Scientist: How can a nanobody grip a site where small alanines and glycines on a helix lie among charged side chains, aromatic rings and loops? The target is an SRPBCC family protein from Devosia sp.

The target sequence: MSSEAISIVIEQPFDEVYRFLVDPLNFPSWGPAQSSDMRHLGAGDWLVDFQKGPMILRFTEPNLYGVLDYRIFRPGDAPGHLVSVRLLPVGEACELTMIWRQRLGVGDQQFAAECIGIRGYFARLKTLLEADAGD

The starting nanobody: QVQLVESGGGLVQAGGSLRLSCAASGSIKINQIMGWYRQAPGKERELVAAIGREVPDEYYADSVKGRFTISRDNAKNTVYLQMNSLKPEDTAVYYCAAISIFPFYDYWGQGTQVTVSS

Folding the sequences together gives this model.
Amino acid sequence: MSSEAISIVIEQPFDEVYRFLVDPLNFPSWGPAQSSDMRHLGAGDWLVDFQKGPMILRFTEPNLYGVLDYRIFRPGDAPGHLVSVRLLPVGEACELTMIWRQRLGVGDQQFAAECIGIRGYFARLKTLLEADAGD
Amino acid sequence: QVQLVESGGGLVQAGGSLRLSCAASGSIKINQIMGWYRQAPGKERELVAAIGREVPDEYYADSVKGRFTISRDNAKNTVYLQMNSLKPEDTAVYYCAAISIFPFYDYWGQGTQVTVSS
């Protein structure tokens, strides 16, 4: 069972990047959601369409520590494990890091493919946020 | 809804080459990871190769490294598998897949048969 720390540097100020990421309504613009439709279920819970069905995304409340941890689970299931996500200031930029763990029943091949995907979503996020910087 | 259409399979001599294609239609957001699985009779399905969209990192199974090359054309929303130096052990049904970071949510094509004769 493996884990990977997957990181990207975003050449934008920490508080601007955190404000974007902590808002659940921005998730479909860069994440693995299949549509921009998100339905608020109350508290931090949002129903989000994924490739073959809806999932509940439970976001960490806004905080001063750059914590962006989340859970993802099917409606009716117990909440999933917390996925650790941190944003840290690095000079005038910031670094986003996710700890991705190889889940039970996930082979090494599938785990490697998942990490490729996460790097892709992070690259999409970087492009999106750095393109908006001109304003 | 995603649809995946494979083509390019067939019969080929050992040492020969084939190029598989997979055209993806429907929601483009699900194709951050595209790849190929194969399944030979009596064996478990295995991931052969995968490629990212935004960061085109490549994965290859050890059994095909140096012989197979995955590529993608994002304008055509198409993924290719160039298979060189084919061996009889490569005989299998090859499936195109849109690979999710959530394993139970992968999309699969119908598969295309590749047969490598001695």

Colleague: All structures and outcomes here are computed, with no experimental check. Numbering is sequential along each chain, not by an antibody scheme. Each step makes substitutions in the template, the best binder so far.

Scientist: The first step is Q32G, A98G, F102Y and Y105R. Binder Q32 rests on target Y121, A98 grazes Q51, F102 meets I72, and Y105 lies against K52 and M55. True or false: this strengthens binding.

Colleague: False; predicted binding gets much weaker, with no reliable pose. Arginine beside target K52 may be repelled, but any of the four could be responsible.

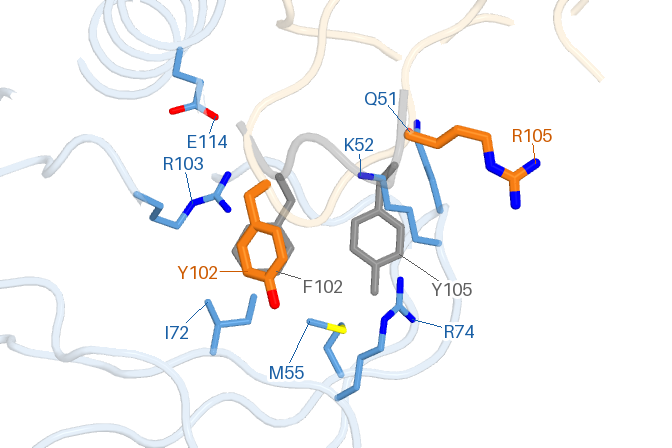
F102Y and Y105R near target K52, M55 and I72, with old side chains gray, new ones orange and target residues blue. Throughout, dashed lines are the polar contacts of just the one model drawn; only those that persist from model to model count as bonds in the text.

Scientist: Take K29R, A98S, I99V and Y107S. Binder K29 and A98 skim target Q34 and Q51, I99 touches A113, and Y107 contacts K52 and hydrogen-bonds to Q51's backbone. True or false: these would boost affinity.

Colleague: False; predicted affinity falls sharply, and no convincing complex forms. Shrinking two contacting side chains may sacrifice packing.

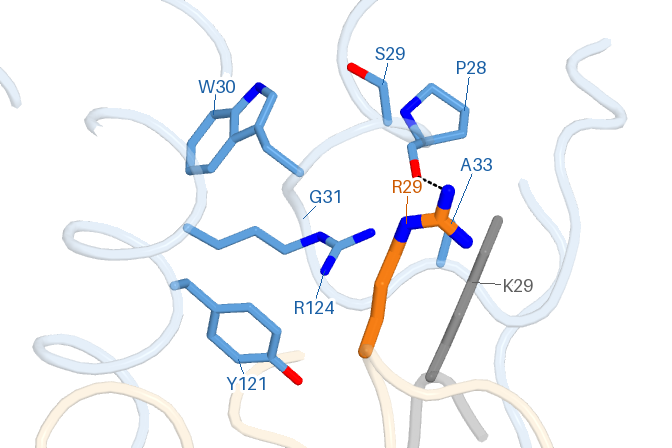
K29R with target P28, W30 and R124.

Scientist: How would you describe the impact of A98F and Y107Q, both beside target Q51?

Colleague: Negligible, the predictions suggest, so the template stays. Binder F98 finds no lasting partner, while Q107 hydrogen-bonds to Q51. The ring at 107 looks dispensable here.

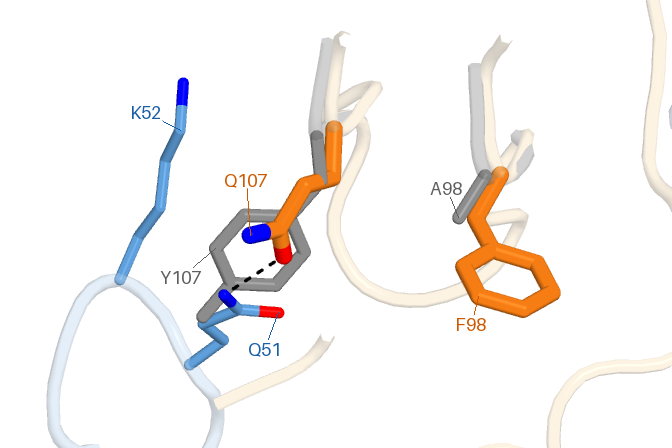
Y107Q and A98F with target Q51 and K52.

Scientist: Binder I33 sits on target A113 and G117, and Y105 on K52 and M55. What do I33F and Y105F do?

Colleague: They greatly weaken predicted binding, leaving the pose uncertain. A ring at 33 may crowd the helix, though the missing hydroxyl at 105 could also matter.

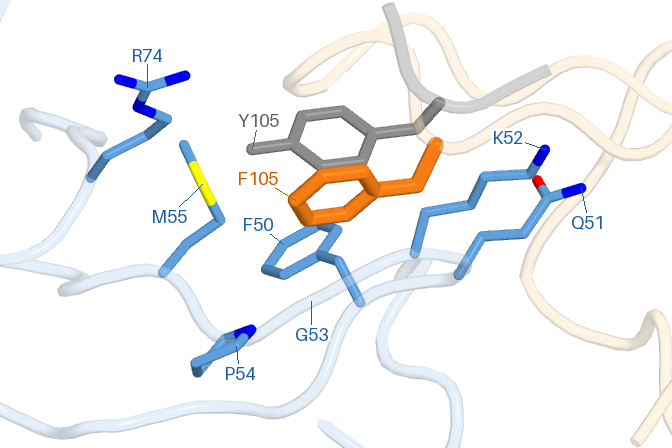
Y105F, overlaid on the template's pose, near target K52 and M55.

Scientist: Next come G52N, D57R, E58I and F102N. Binder G52, D57 and E58 border target I116, D57 forms a salt bridge with R119, and F102 touches I72. True or false: binding strengthens.

Colleague: False; modelled binding is far weaker, without a dependable pose. Arginine facing target R119 and a polar group facing I72 are both plausible causes.

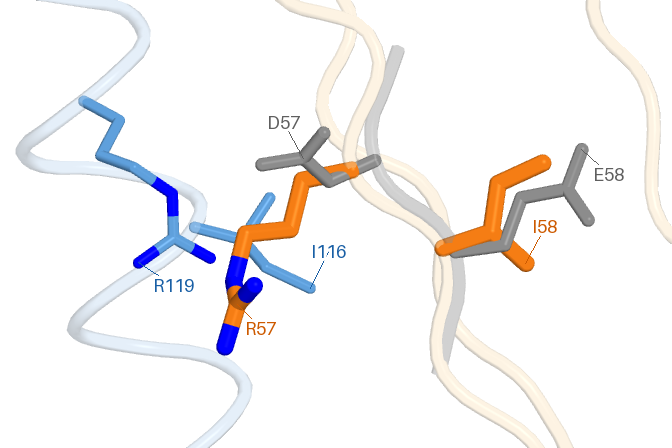
D57R and E58I, overlaid on the template's pose, beside target I116 and R119.

Scientist: Binder Q32 leans on target Y121, and V55 brushes I116, R119, G120 and A123. True or false: Q32N with V55T would boost affinity.

Colleague: True, predicted affinity goes up, and this becomes the template. Binder N32 keeps Y121 and hydrogen-bonds to G117's backbone, while T55 stays peripheral. The shorter amide may suit the backbone that glycine exposes, although neither substitution is tested alone.

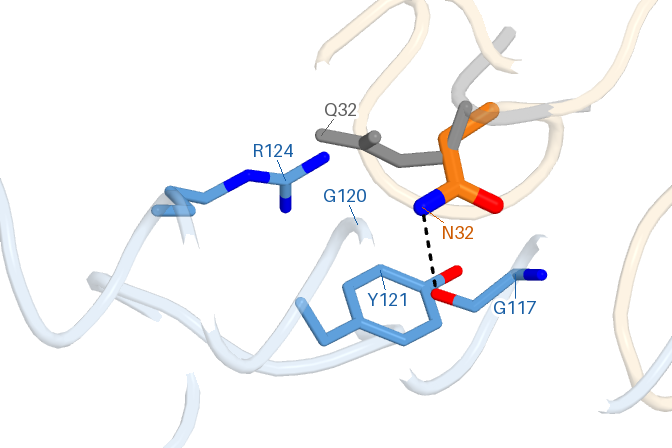
Q32N with target G117 and Y121.

Scientist: How would you describe I28L, I33L, A50G and F102D? Binder I28 has no stable partner, I33 covers target A113, I116 and G117, A50 grazes I116, and F102 now meets P32, F50 and I72.

Colleague: Strongly negative, most likely, with no trustworthy pose predicted. Burying aspartate among hydrophobic residues is my main suspect.

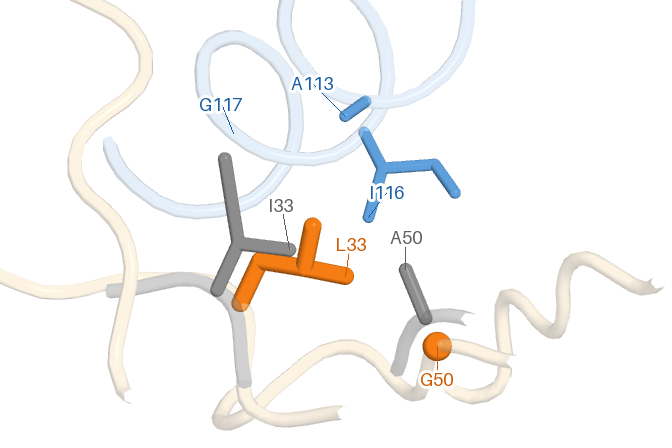
I33L and A50G near target A113, I116 and G117.

Scientist: What do K29W, Y59V, F104W and D106E do? Binder K29 hydrogen-bonds with target P28 and R124, Y59 with Q109, and D106 with K52, while F104 skims K52 and R74.

Colleague: Nothing notable; predicted binding holds steady, and the template stands. In a shifted pose, binder W29 reaches target W30, V59 lies along the helix, W104 covers F50 and I72, and E106 pairs with K52's charge. Lost hydrogen bonds to Q109 may offset those gains.

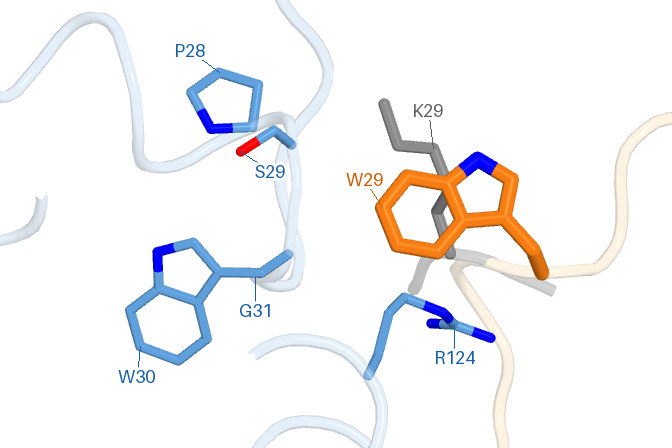
K29W near target S29, W30 and R124, with the old binder overlaid on the new pose.

Scientist: Consider N31D, G52S, I101R and F102Y. Binder N31 brushes target Q51 and Y121, and G52 brushes I116. I101 nestles among W100, E114, G117, I118 and Y121, with F102 against P32, F50 and I72. True or false: binding strengthens.

Colleague: False; computed binding is far weaker, and placement is unreliable. That largely hydrophobic pocket may reject arginine despite target E114.

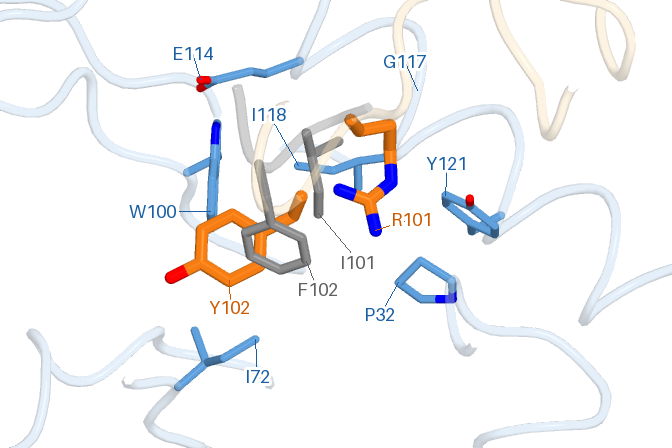
I101R and F102Y among target I72, W100, E114 and Y121.

Scientist: Binder S27 hardly reaches target Q51, while E54 rests on G120 and forms a salt bridge with R124. True or false: S27G with E54R would boost affinity.

Colleague: False; expected affinity drops steeply, and no clear pose emerges. The charge reversal probably turns attraction to target R124 into repulsion.

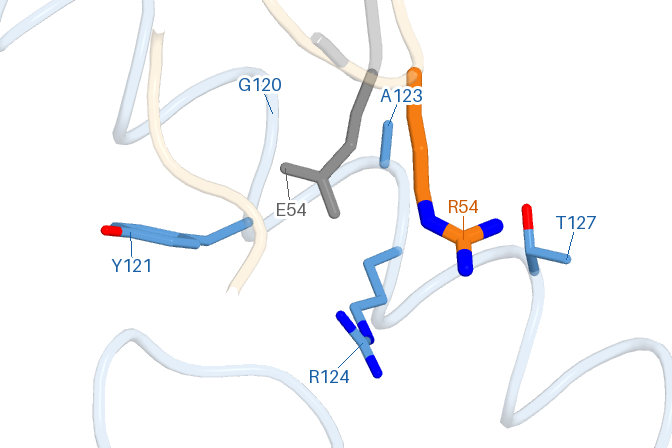
E54R near target G120 and R124.

Scientist: How would you describe I33A, E58T, P103L and F104L? Binder I33 covers target A113, I116 and G117. E58 only grazes I116, P103 grazes R103, Q110 and E114, and F104 grazes K52 and R74.

Colleague: Positive, by prediction, and all four enter the template. Binder L104 settles on target F50, M55 and I72, with backbone hydrogen bonds to Q51 and K52. A33, T58 and L103 touch only lightly. Removing proline may let CDR3 reseat itself, but the credit cannot be divided.

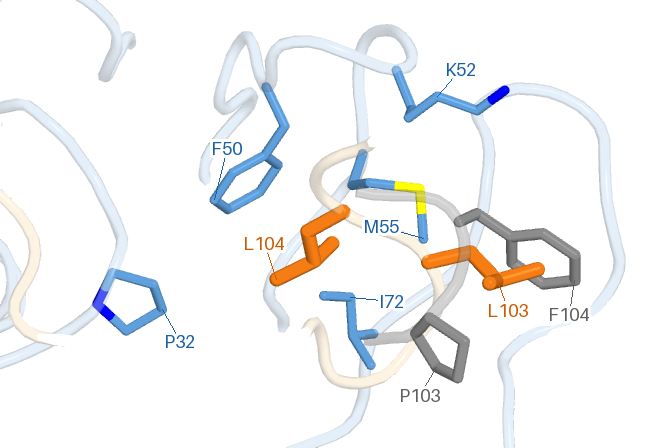
F104L and P103L near target F50, K52, M55 and I72, with the old binder overlaid on the new pose.

Scientist: Binder K29 now touches target Q34, and D106 has a backbone hydrogen bond to Q51 and a salt bridge with K52. What do K29F and D106T do?

Colleague: They weaken predicted binding severely. The pose moves, F29 has no steady partner, T106 bonds to target Q110 instead, and binder L104 leaves F50. The acid may have helped anchor the loop.

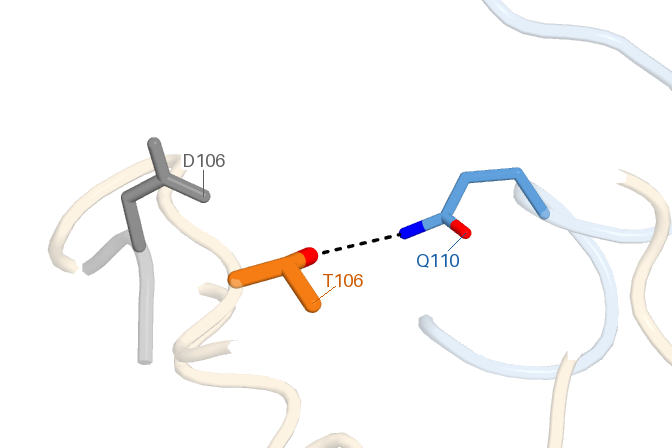
D106T and target Q110, with the old binder overlaid on the new pose.

Scientist: Binder S100 skims target Q110 and E114, while F102 contacts I72, W100 and R103. True or false: S100L with F102L strengthens binding.

Colleague: False; modelled binding gets much weaker. The binder shifts, putting L100 on target F50 and L102 on F27, P32 and Y70. Binder L104 loses F50 and both backbone bonds, which the new packing apparently cannot replace.

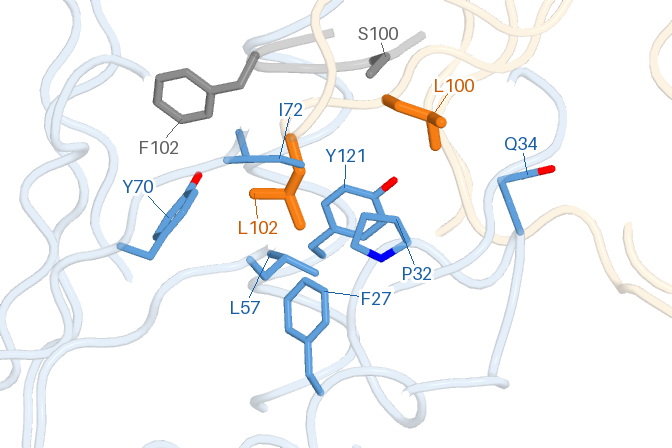
F102L and S100L near target F27, P32 and Y70, with the old binder overlaid on the new pose.

Scientist: Now pair S100L with I101P, where binder I101 touches target W100 and E114. True or false: affinity would rise.

Colleague: False; predicted affinity goes down. In the altered pose, L100 meets target P32 and P101 keeps only W100. Binder L104's backbone bonds disappear again, perhaps because the loop is distorted.

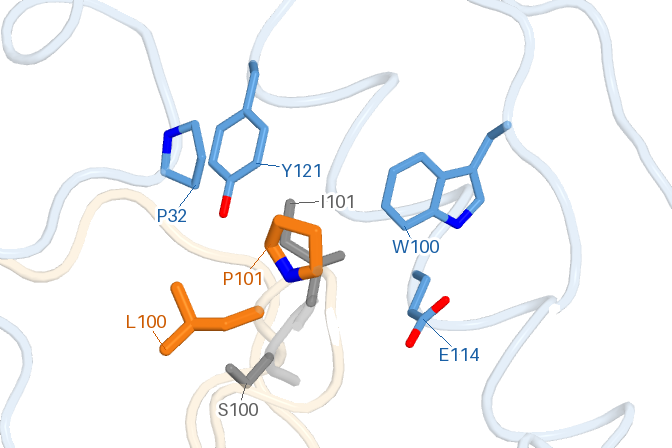
I101P and S100L with target P32, W100 and E114.

Scientist: How would you describe N31G with S100L? Binder N31 has no regular partner, and S100 still skims target Q110 and E114.

Colleague: Very negative, the predictions say. G31 just reaches target Y121, L100 holds nothing consistently, and binder L104 loses F50 and its bond to Q51. Three losses sharing S100L cast suspicion on it, without isolating it.

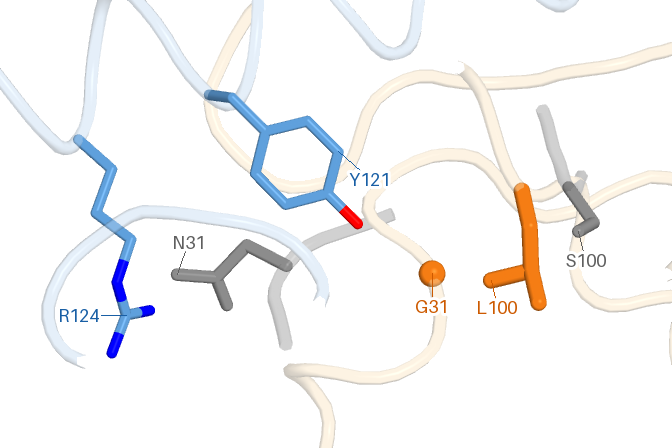
S100L and N31G with target Y121 and R124.

Scientist: Binder I99 rests on target A113, while Y105 contacts Q51 and P32, hydrogen-bonding to the latter's backbone. What do I99S and Y105W do?

Colleague: They sharply weaken predicted binding, and the pose is unresolved. Serine offers less hydrophobic surface and tryptophan lacks the hydroxyl, so either could hurt.

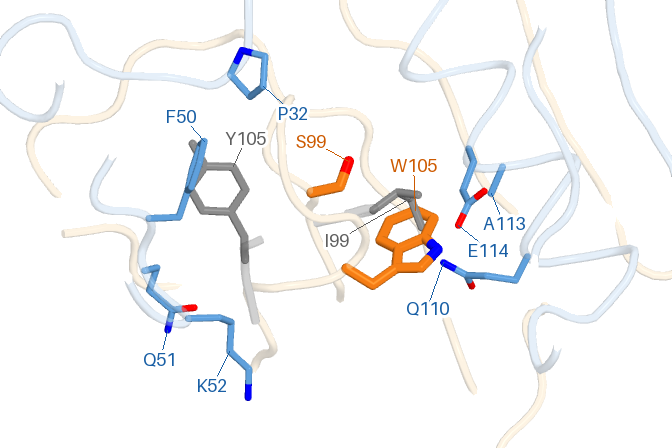
Y105W and I99S, overlaid on the template's pose, near target P32, Q51 and A113.

Scientist: Try F102L with D106Y. Binder F102 meets target I72, W100 and R103, and D106 holds Q51 and K52. True or false: binding strengthens.

Colleague: False; predicted binding is far weaker. The pose changes, with L102 among target F27, W30, P32, M98 and Y121, and Y106 bonding to Q110 and E114. Losing the K52 salt bridge and binder L104's hold on F50 may outweigh this.

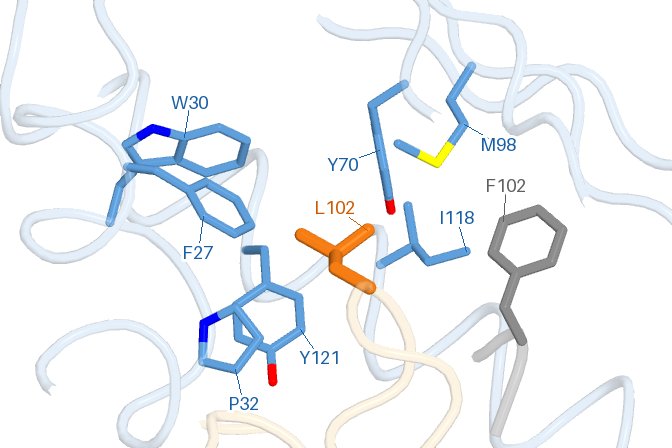
F102L near target F27, W30 and Y121, with the old binder overlaid on the new pose.

Scientist: Which design is best overall?

Colleague: The one carrying Q32N, V55T, I33A, E58T, P103L and F104L. It has a confidently modelled interface and is predicted to bind far better than the start.

Its sequence: QVQLVESGGGLVQAGGSLRLSCAASGSIKINNAMGWYRQAPGKERELVAAIGRETPDTYYADSVKGRFTISRDNAKNTVYLQMNSLKPEDTAVYYCAAISIFLLYDYWGQGTQVTVSS

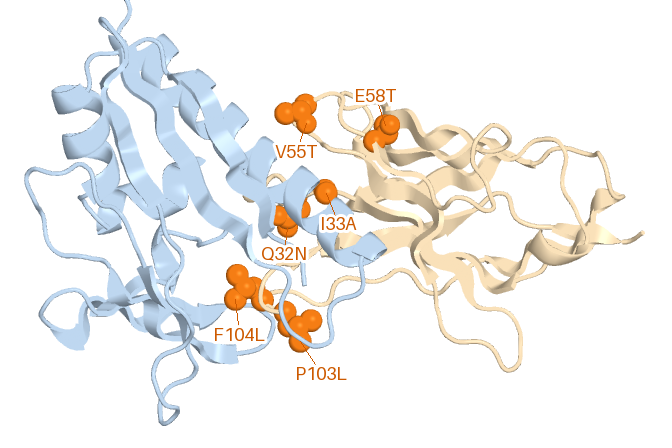
The final complex, with the target pale blue, the binder pale orange and side chains that differ from the start as orange spheres.

Scientist: So what does this target want?

Colleague: The predictions favor a hydrophobic CDR3 with polar anchors. Binder I101 and F102 meet target W100, and L104 covers F50, M55 and I72 while pairing with the Q51 and K52 backbone. Tyrosine at binder 105 bonds to target P32, and an acid at 106 complements K52.

Along the target helix, they favor binder N32 against Y121, I99 against A113, a small residue at 33, and acids at 54 and 57 near the arginines. Framework Y37, L47 and neighboring Y59 hold target Q109 and Q110.

They disfavor reversing those charges, putting leucine at binder 100, or replacing I101 or F102. Every step combines substitutions, so each single-position preference remains an inference.